Researcher: The target is a DUF5348 domain-containing protein from Bacillota: MHHVHQLVYCPSSKRWHAYEGENYCCPILAGDVICIRVQDRYFPARVERDTRWYLLIGDDKFVLHPKQKYDTILLF

The starting nanobody, numbered sequentially along its chain, is: QVQLVESGGGLVQAGGSLRLSCAASGSIGSINVMGWYRQAPGKQRELVAAIILGDTIKYADSVKGRFTLSRDNAKNTVYLQMNSLKPEDTAVYYCNVIDGRDYWGQGTQVTVSS

Modelled complex:
């Protein structure tokens, strides 16, 4: 039902990009809300940026590491 | 496992109103997203409205100002108040819950006649 996207950091734009397979979908912007997969479960999170990109999951910060790829459900 | 019960669909004339409900029951943890999607014949399912993290609400542009999503946390129920309905709002409306896993209702038909 939901399409799962993979988030990949783009160094040239300094933004996270969402892909479905190899197909580019869209950039991720600060303030966006997505669901992030953690240990086979999806949790809603707000995308934020200060000195680094991170997700707010409730009150917890989850730093996005540029060399990692993350599975997500886009909520838009 | 979460079970979803949708209600409130039906036939209404353009300009009218309907209110949909979706009650979540079963093995419920901290429900993190509840909302509504819709699918018209021959079209892909699209987001209508969702409550995220209990207090953030997102609406599709096509329904902003006409639809209002609300939640009763004590009952784990969301309501979609649909006002100023248009024929293009005709679709099957599906309740969706993300509570670690993705759950969907069976759908309720909304038909808006011109």
């Amino acid at each position: 039902m939901h399409h799962v996207h993979q988030l990949v950091y783009c160094p040239s734009s300094k933004r996270w990009h969402a892909y479905e397979g190899e197909n580019y979908c869209c950039p991720i912007l600060a303030g966006d809300v997505i669901c992030i997969r953690v240990q086979d479960r999806y949790f809603p999170a707000r995308v934020e940026r200060d000195t680094r990109w991170y997700l707010l999951i409730g009150d917890d910060k989850f730093v996005l590491h540029p060399k990692q790829k993350y599975d997500t459900i886009l909520l838009f | 496992q979460v079970q979803l019960v949708e209600s409130g669909g039906g036939l209404v004339q353009a300009g009218g109103s309907l209110r949909l409900s979706c009650a979540a029951s079963g093995s419920i943890g901290s429900i993190n997203v509840m909302g509504w999607y819709r699918q018209a014949p021959g079209k892909q399912r699209e987001l209508v409205a969702a409550i995220i993290l209990g207090d953030t609400i997102k609406y599709a542009d096509s329904v902003k100002g006409r639809f209002t999503l609300s939640r009763d946390n004590a009952k784990n129920t969301v309501y979609l108040q649909m006002n100023s309905l248009k024929p293009e709002d005709t679709a099957v409306y599906y309740c969706n819950v993300i509570d670690g896993r993705d759950y969907w209702g069976q759908g309720t038909q909304v038909t808006v006649s011109s």

Everything said here about structures and binding is predicted by computation, not measured.

What does I31E+T56V+R101Y do, with one mutation in each CDR?

Modeller: The starting nanobody has no reliable pose, so the old residues have no known partners. The combination is predicted to be helpful and becomes the incumbent. Y101 rests against target R41, while E31 grazes target P44 and G58, and V56 grazes target R46. Removing a positive charge near an arginine may help, but no mutation can be credited separately.

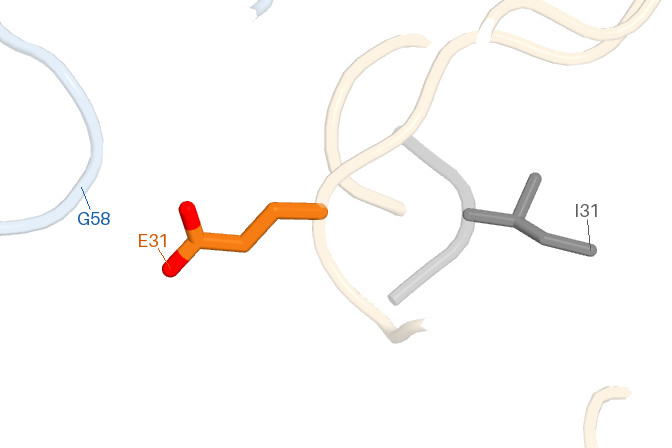
I31E near target G58, with the old binder laid onto the new pose, the old side chain gray, the new one orange and the target blue. Throughout, dashed lines are the polar contacts of just the one model drawn; the text follows the consensus of the predictions, so the two can differ.

Researcher: CDR1 residue N32 only brushes target P44. What about N32D?

Modeller: It is expected to be a much stronger binder and is carried forward. D32 still only brushes P44, but the packing nearby changes: binder I52 replaces binder V33 against that proline, and binder L53 gains target V33 and A45. The aspartate may act indirectly, by seating CDR2 better.

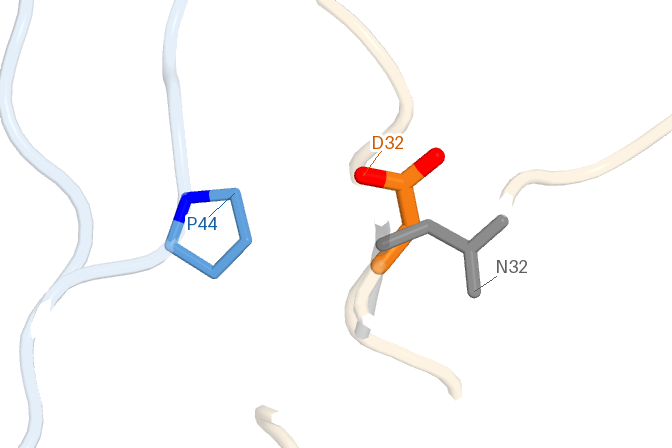
N32D beside target P44.

Researcher: In CDR3, D99 makes slight contact with target R41. And D99S?

Modeller: That is predicted to stabilize the complex, giving a new incumbent. Serine is just as marginal against R41, and binder N96 loses a hydrogen bond to target H2. The contacts don't explain the gain.

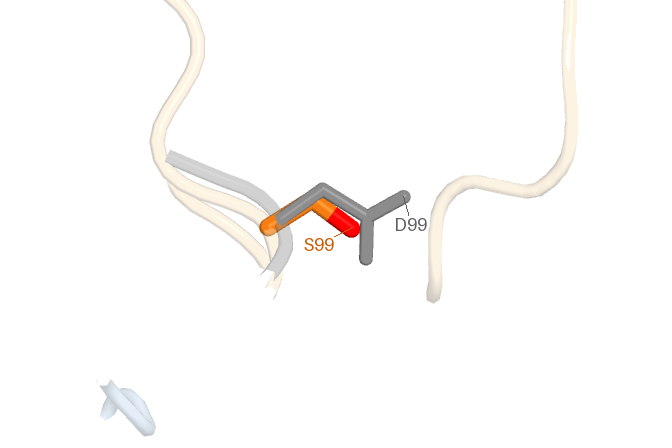
D99S, with no target residue close enough to be drawn.

Researcher: CDR3 residue I98 packs against target H2, C35 and I73. How does I98T fare?

Modeller: It is predicted to be very harmful, leaving no dependable pose. Threonine keeps the branched shape but is shorter and carries a hydroxyl, so this patch probably needs isoleucine's nonpolar bulk.

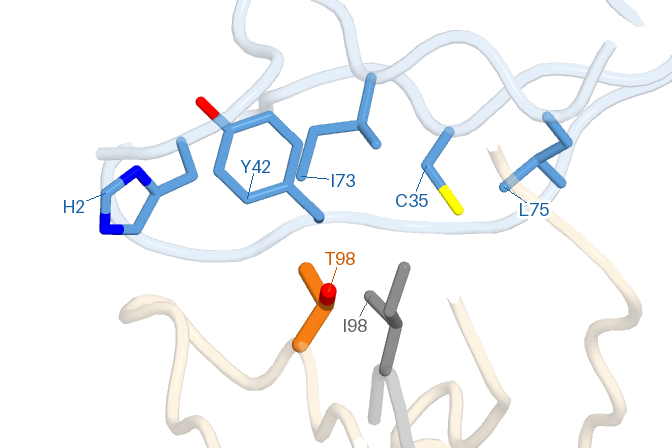
I98T among target H2, C35, Y42, I73 and L75.

Researcher: Consider L53E+N96R+D102Y. In CDR2, L53 lies on target V33, P44, A45 and R46. In CDR3, N96 grazes target H2, while D102 packs against that histidine and hydrogen-bonds to its side chain and backbone.

Modeller: The prediction is a greatly destabilized complex with no clear pose. A charge on a largely nonpolar patch, or the loss of the aspartate's hydrogen bonds, could each be responsible.

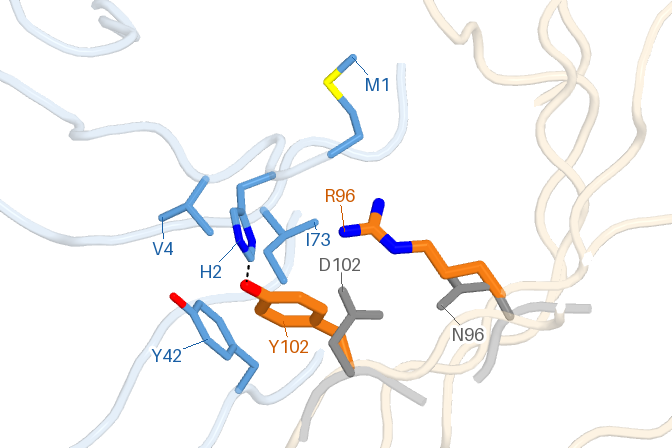
D102Y and N96R with target M1, H2, V4, Y42 and I73.

Researcher: What of D32A+I52Q+D102P? D32 brushes target P44, I52 in CDR2 covers target V33, I34, P44 and L75, and D102 holds target H2.

Modeller: Expect a much weaker binder. A32 has no lasting contact. Q52 keeps target V33 and L75 and bonds to the L75 backbone, but gives up I34 and P44. P102 packs against H2 and I73 without hydrogen bonding, and binder Y37 also loses its bond to H2. The new contacts apparently cannot repay these losses.

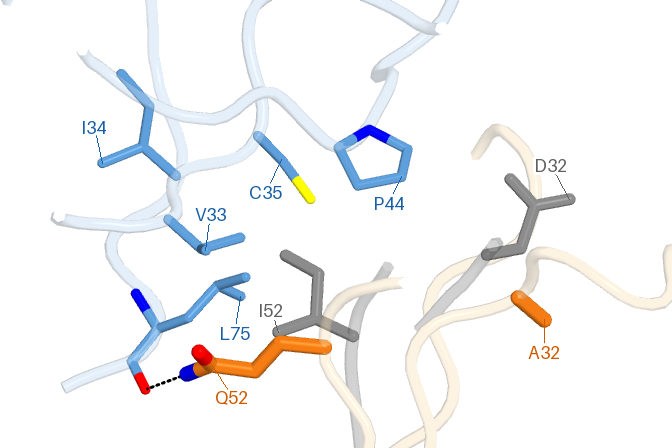
I52Q and D32A with target V33, I34, C35, P44 and L75.

Researcher: N96D+I98F+G100S lies wholly in CDR3. N96 skims target H2, I98 sits on target H2, C35 and I73, and G100 makes a backbone-to-backbone hydrogen bond with target Y42.

Modeller: Together they are predicted to be highly harmful, and the binder cannot be placed reliably. Phenylalanine may be too large, or serine may disturb a backbone shape that glycine allows.

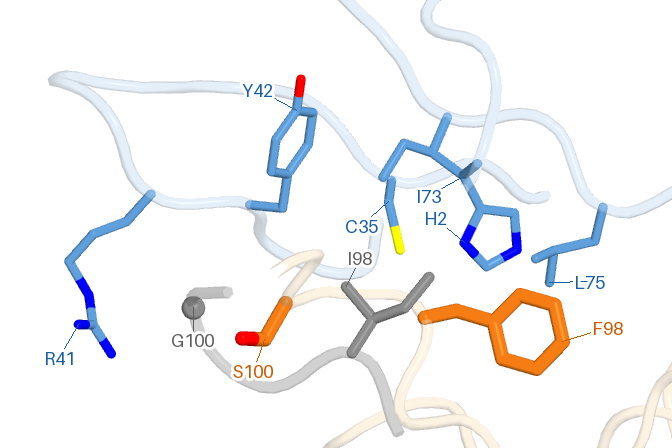
I98F and G100S laid onto the earlier design's pose, with target H2, C35, R41, Y42, I73 and L75.

Researcher: E31 lightly touches target P44 and G58. What happens with E31G?

Modeller: It is predicted to be harmless but no improvement, so the incumbent keeps E31. Glycine still grazes P44, binder N96 regains its bond to target H2, and binder I52 leaves target I34. The glutamate side chain seems to contribute little.

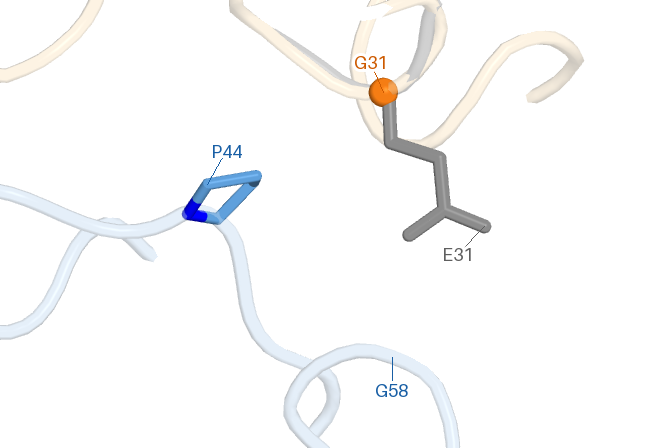
E31G near target P44 and G58.

Researcher: Take D32E+I52N+I98H. D32 is at the edge of target P44, I52 packs against target V33, I34, P44 and L75, and I98 against target H2, C35 and I73.

Modeller: This is expected to be a far weaker binder, without a trustworthy pose. Making both isoleucines polar probably undermines the hydrophobic packing, though the longer acid at 32 could also matter.

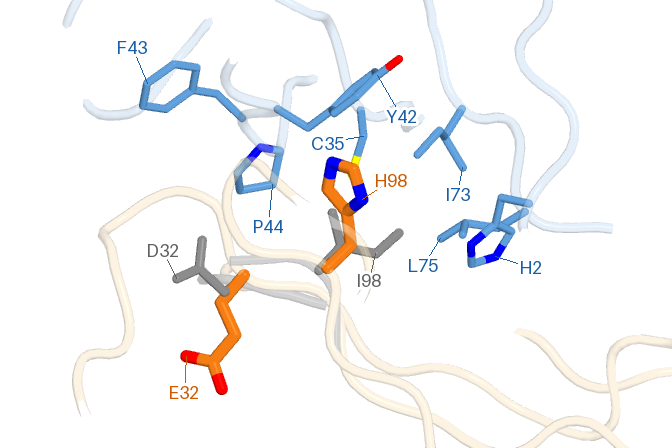
I98H and D32E laid onto the earlier design's pose, with target H2, C35, Y42, F43, P44, I73 and L75.

Researcher: And V56P+G100D+D102N? V56 now rests on target V33, G100 bonds to the target Y42 backbone, and D102 to target H2.

Modeller: They are predicted to destabilize the complex severely. The pose shifts: P56 has no steady partner, D100's backbone bonds to target R37 instead, and N102 packs against target I73 rather than H2. Binder D32 gains a salt bridge to target R41, which seems a poor trade for the original hydrogen bonds.

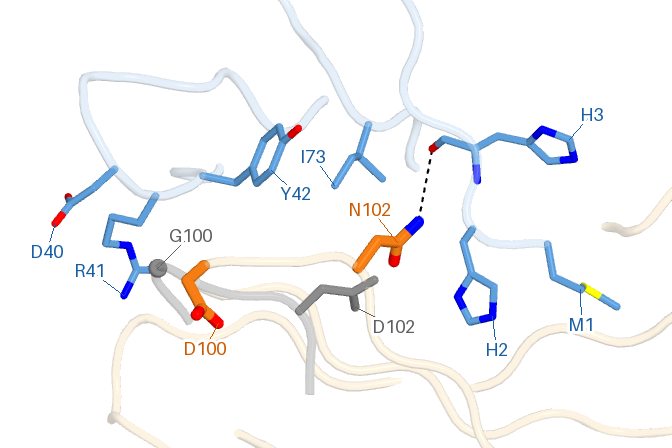
D102N and G100D with target M1, H2, H3, D40, R41, Y42 and I73.

Researcher: How about I98L+G100D+Y101F? I98 contacts target H2, C35 and I73, G100 pairs with target Y42, and Y101 leans on target R41.

Modeller: The set is predicted to be very harmful. L98 retains only C35, D100 merely grazes R41, and F101 has no persistent contact. Binder D102 also loses its packing and backbone bond with H2. CDR3 may depend on precise shape, since even with an isomer at 98 this loop loses much of its hold.

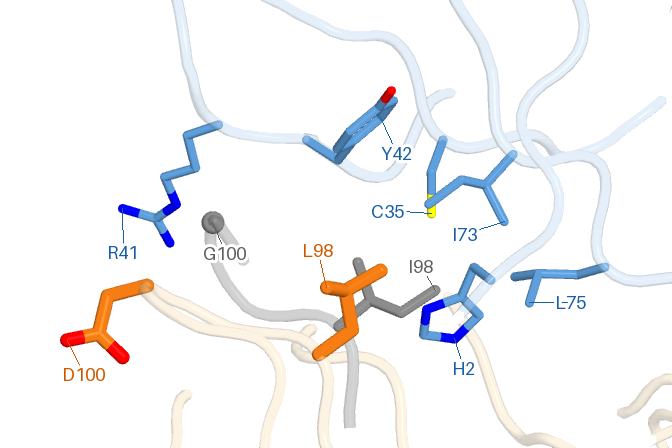
I98L and G100D with target H2, C35, R41, Y42, I73 and L75.

Researcher: What if Y101L alone replaces the ring lying against target R41?

Modeller: It is expected to bind about as well, and the incumbent stays. Leucine only skims target D40 and R41, while binder N96 bonds to target H2. Close packing on that arginine appears dispensable.

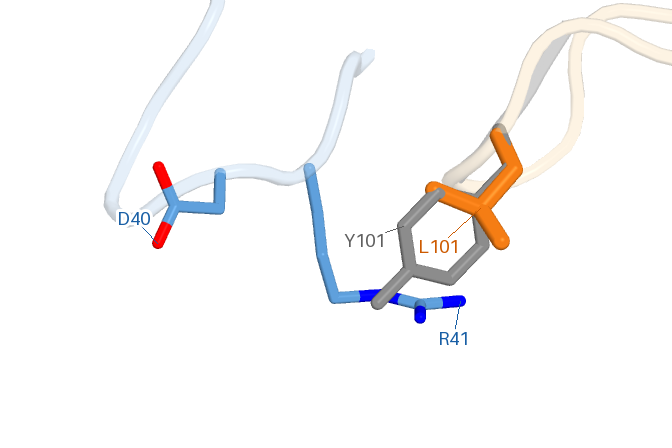
Y101L near target D40 and R41.

Researcher: Now V33W+I98F+S99W. The binder's V33, in CDR1, packs against target L75, I98 against target H2, C35 and I73, and S99 grazes target R41.

Modeller: The complex is predicted to be much less stable, with no convincing pose. These large aromatic side chains probably crowd the interface, though their effects can't be separated here.

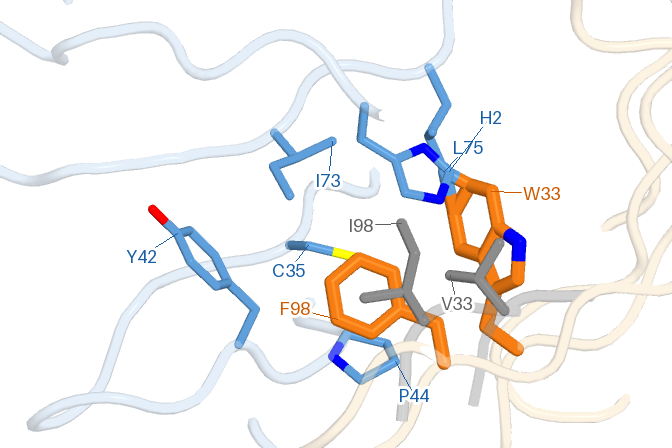
I98F and V33W with target H2, C35, Y42, P44, I73 and L75.

Researcher: And S99W by itself, replacing the serine that just reaches target R41?

Modeller: That alone is predicted to be very harmful. Tryptophan packs against target F43 and P44, but binder I52 loses target I34 and P44, and binder L53 loses target A45. The ring seems to gain its contacts at CDR2's expense.

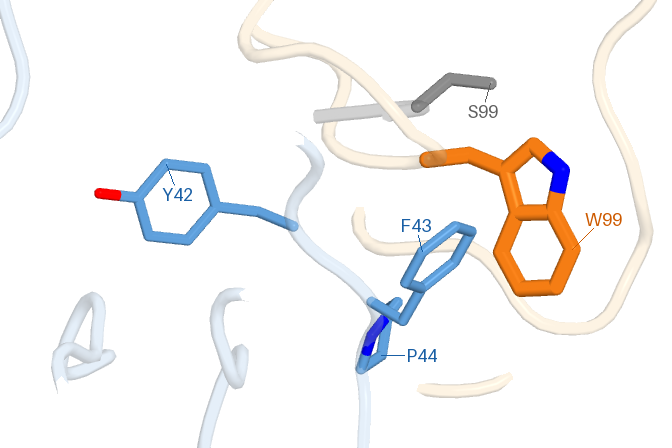
S99W with target Y42, F43 and P44.

Researcher: What about E31L+G54E+Y101R? E31 brushes target P44 and G58, G54 in CDR2 has no steady partner, and Y101 lies against target R41.

Modeller: A far weaker binder is expected. L31 packs against P44, but neither E54 nor R101 holds on to the target. Binder V33 loses target L75, I52 loses target I34, and L53 loses target A45. Leucine may intrude on CDR2's seating, or R101 may be repelled by R41.

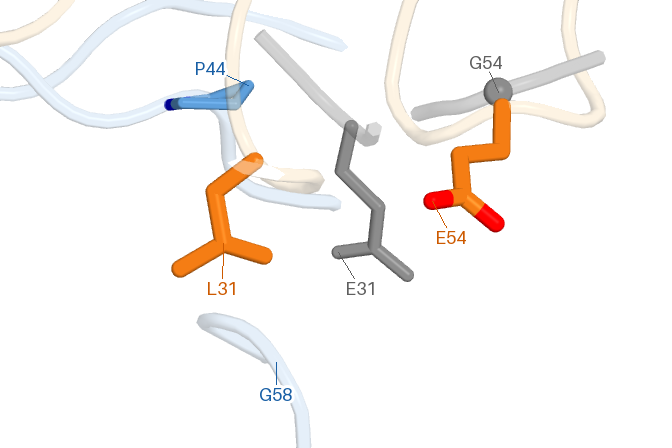
E31L and G54E near target P44 and G58.

Researcher: In N96L+G100Y+Y101L, the old residues are N96 at the fringe of target H2, G100 bonded to target Y42, and Y101 on target R41.

Modeller: These are predicted to destabilize the complex greatly. The binder moves, with Y100 packing against target D40 and R41 and bonding through its backbone to target R37. L96 has no stable contact, L101 grazes Y42, and the salt bridge from binder D32 to R41 reappears. Since Y101L was tolerated alone, suspicion falls on the other mutations, especially the loss of glycine.

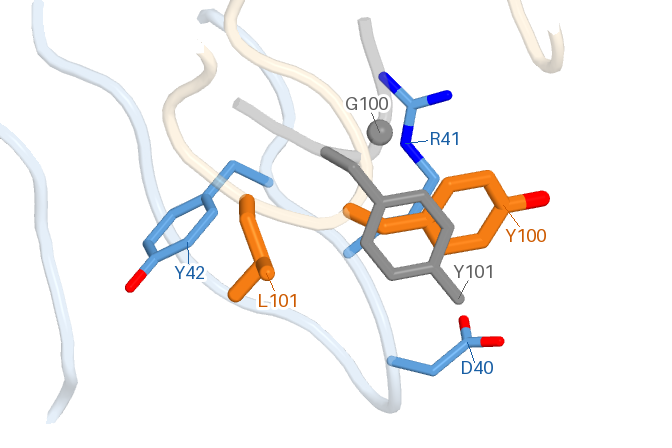
G100Y and Y101L with target D40, R41 and Y42.

Researcher: Y101F removes just the hydroxyl from the ring against target R41. Does that matter?

Modeller: It is predicted to be harmless, with no gain to displace the incumbent. Phenylalanine keeps the packing, so the hydroxyl appears unnecessary.

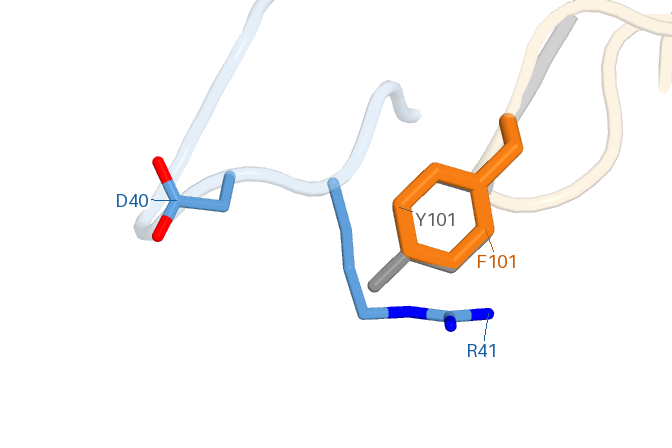
Y101F beside target D40 and R41.

Researcher: Binder V33 touches target L75. What does V33I do?

Modeller: This small addition is predicted to be highly harmful. Isoleucine keeps L75 and reaches target C35 and P44, but binder I52 loses target I34 and P44, and binder L53 loses target A45. As with S99W, added bulk near P44 seems to push CDR2 aside.

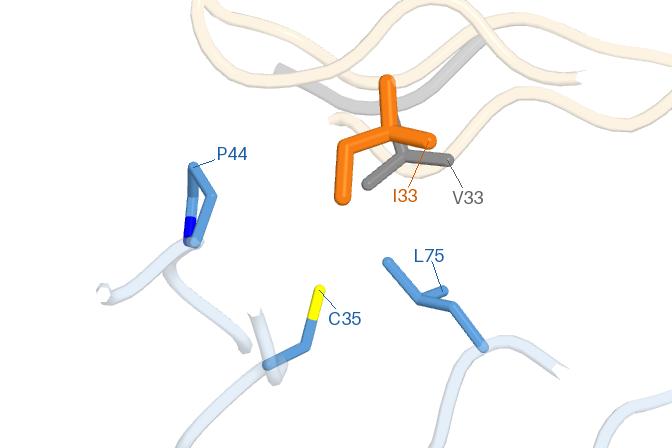
V33I with target C35, P44 and L75.

Researcher: And D32N+V56T+D102E? D32 grazes target P44, V56 packs against target V33, and D102 bonds to the side chain and backbone of target H2.

Modeller: It is expected to bind far more weakly. N32 still grazes P44, and T56 only skims target R46. E102 keeps its packing and side-chain bond with H2 but misses the backbone, and binder Y37 loses its hold on H2. Undoing the helpful N32D probably contributes, and glutamate may be too long.

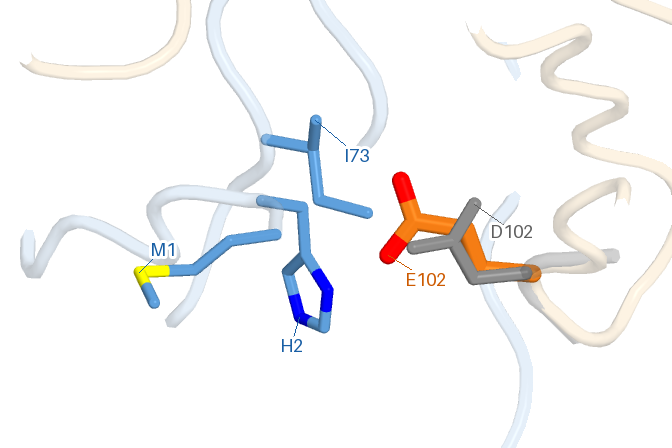
D102E with target M1, H2 and I73.

Researcher: Which design is best overall?

Modeller: The incumbent, I31E+N32D+T56V+D99S+R101Y, has a confidently modelled interface and is expected to be a much stronger binder than the start: QVQLVESGGGLVQAGGSLRLSCAASGSIGSEDVMGWYRQAPGKQRELVAAIILGDVIKYADSVKGRFTLSRDNAKNTVYLQMNSLKPEDTAVYYCNVISGYDYWGQGTQVTVSS

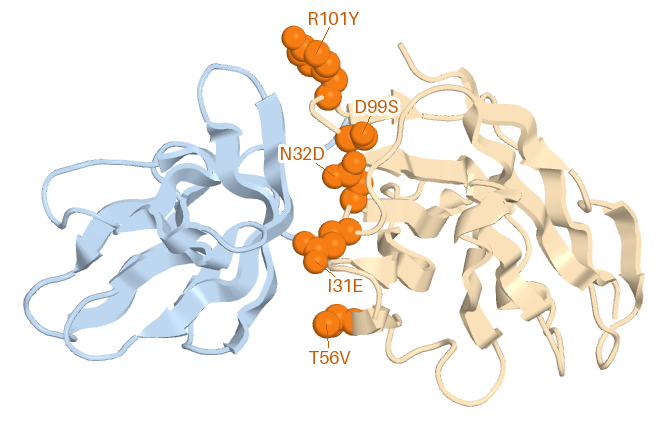
The whole final complex, with the target pale blue, the binder pale orange and side chains that differ from the start as orange spheres.

Researcher: What does this target want from a binder?

Modeller: The predictions favor closely fitted aliphatic side chains: binder I52, L53 and V56 over the target patch around V33 and P44, binder V33 against target L75, and binder I98 against target H2, C35 and I73. They also favor D102 and framework Y37 hydrogen-bonding to target H2, and G100 pairing with the target Y42 backbone. Binder W104 on target M1 and H2, L47 on target F76, and K58 on target L75 complete the interface.

Aspartate is preferred to asparagine at binder position 32, and serine to aspartate or tryptophan at 99, although both preferred residues scarcely touch the target. Position 31 accepts glutamate or glycine, and 101 accepts tyrosine, phenylalanine or leucine.

The predictions argue against a smaller, polar residue at 98 and against extra bulk at 33 or 99, where new contacts come at CDR2's expense. Replacing I52, L53, G100 or D102 also looks risky, though that evidence comes only from combined mutations.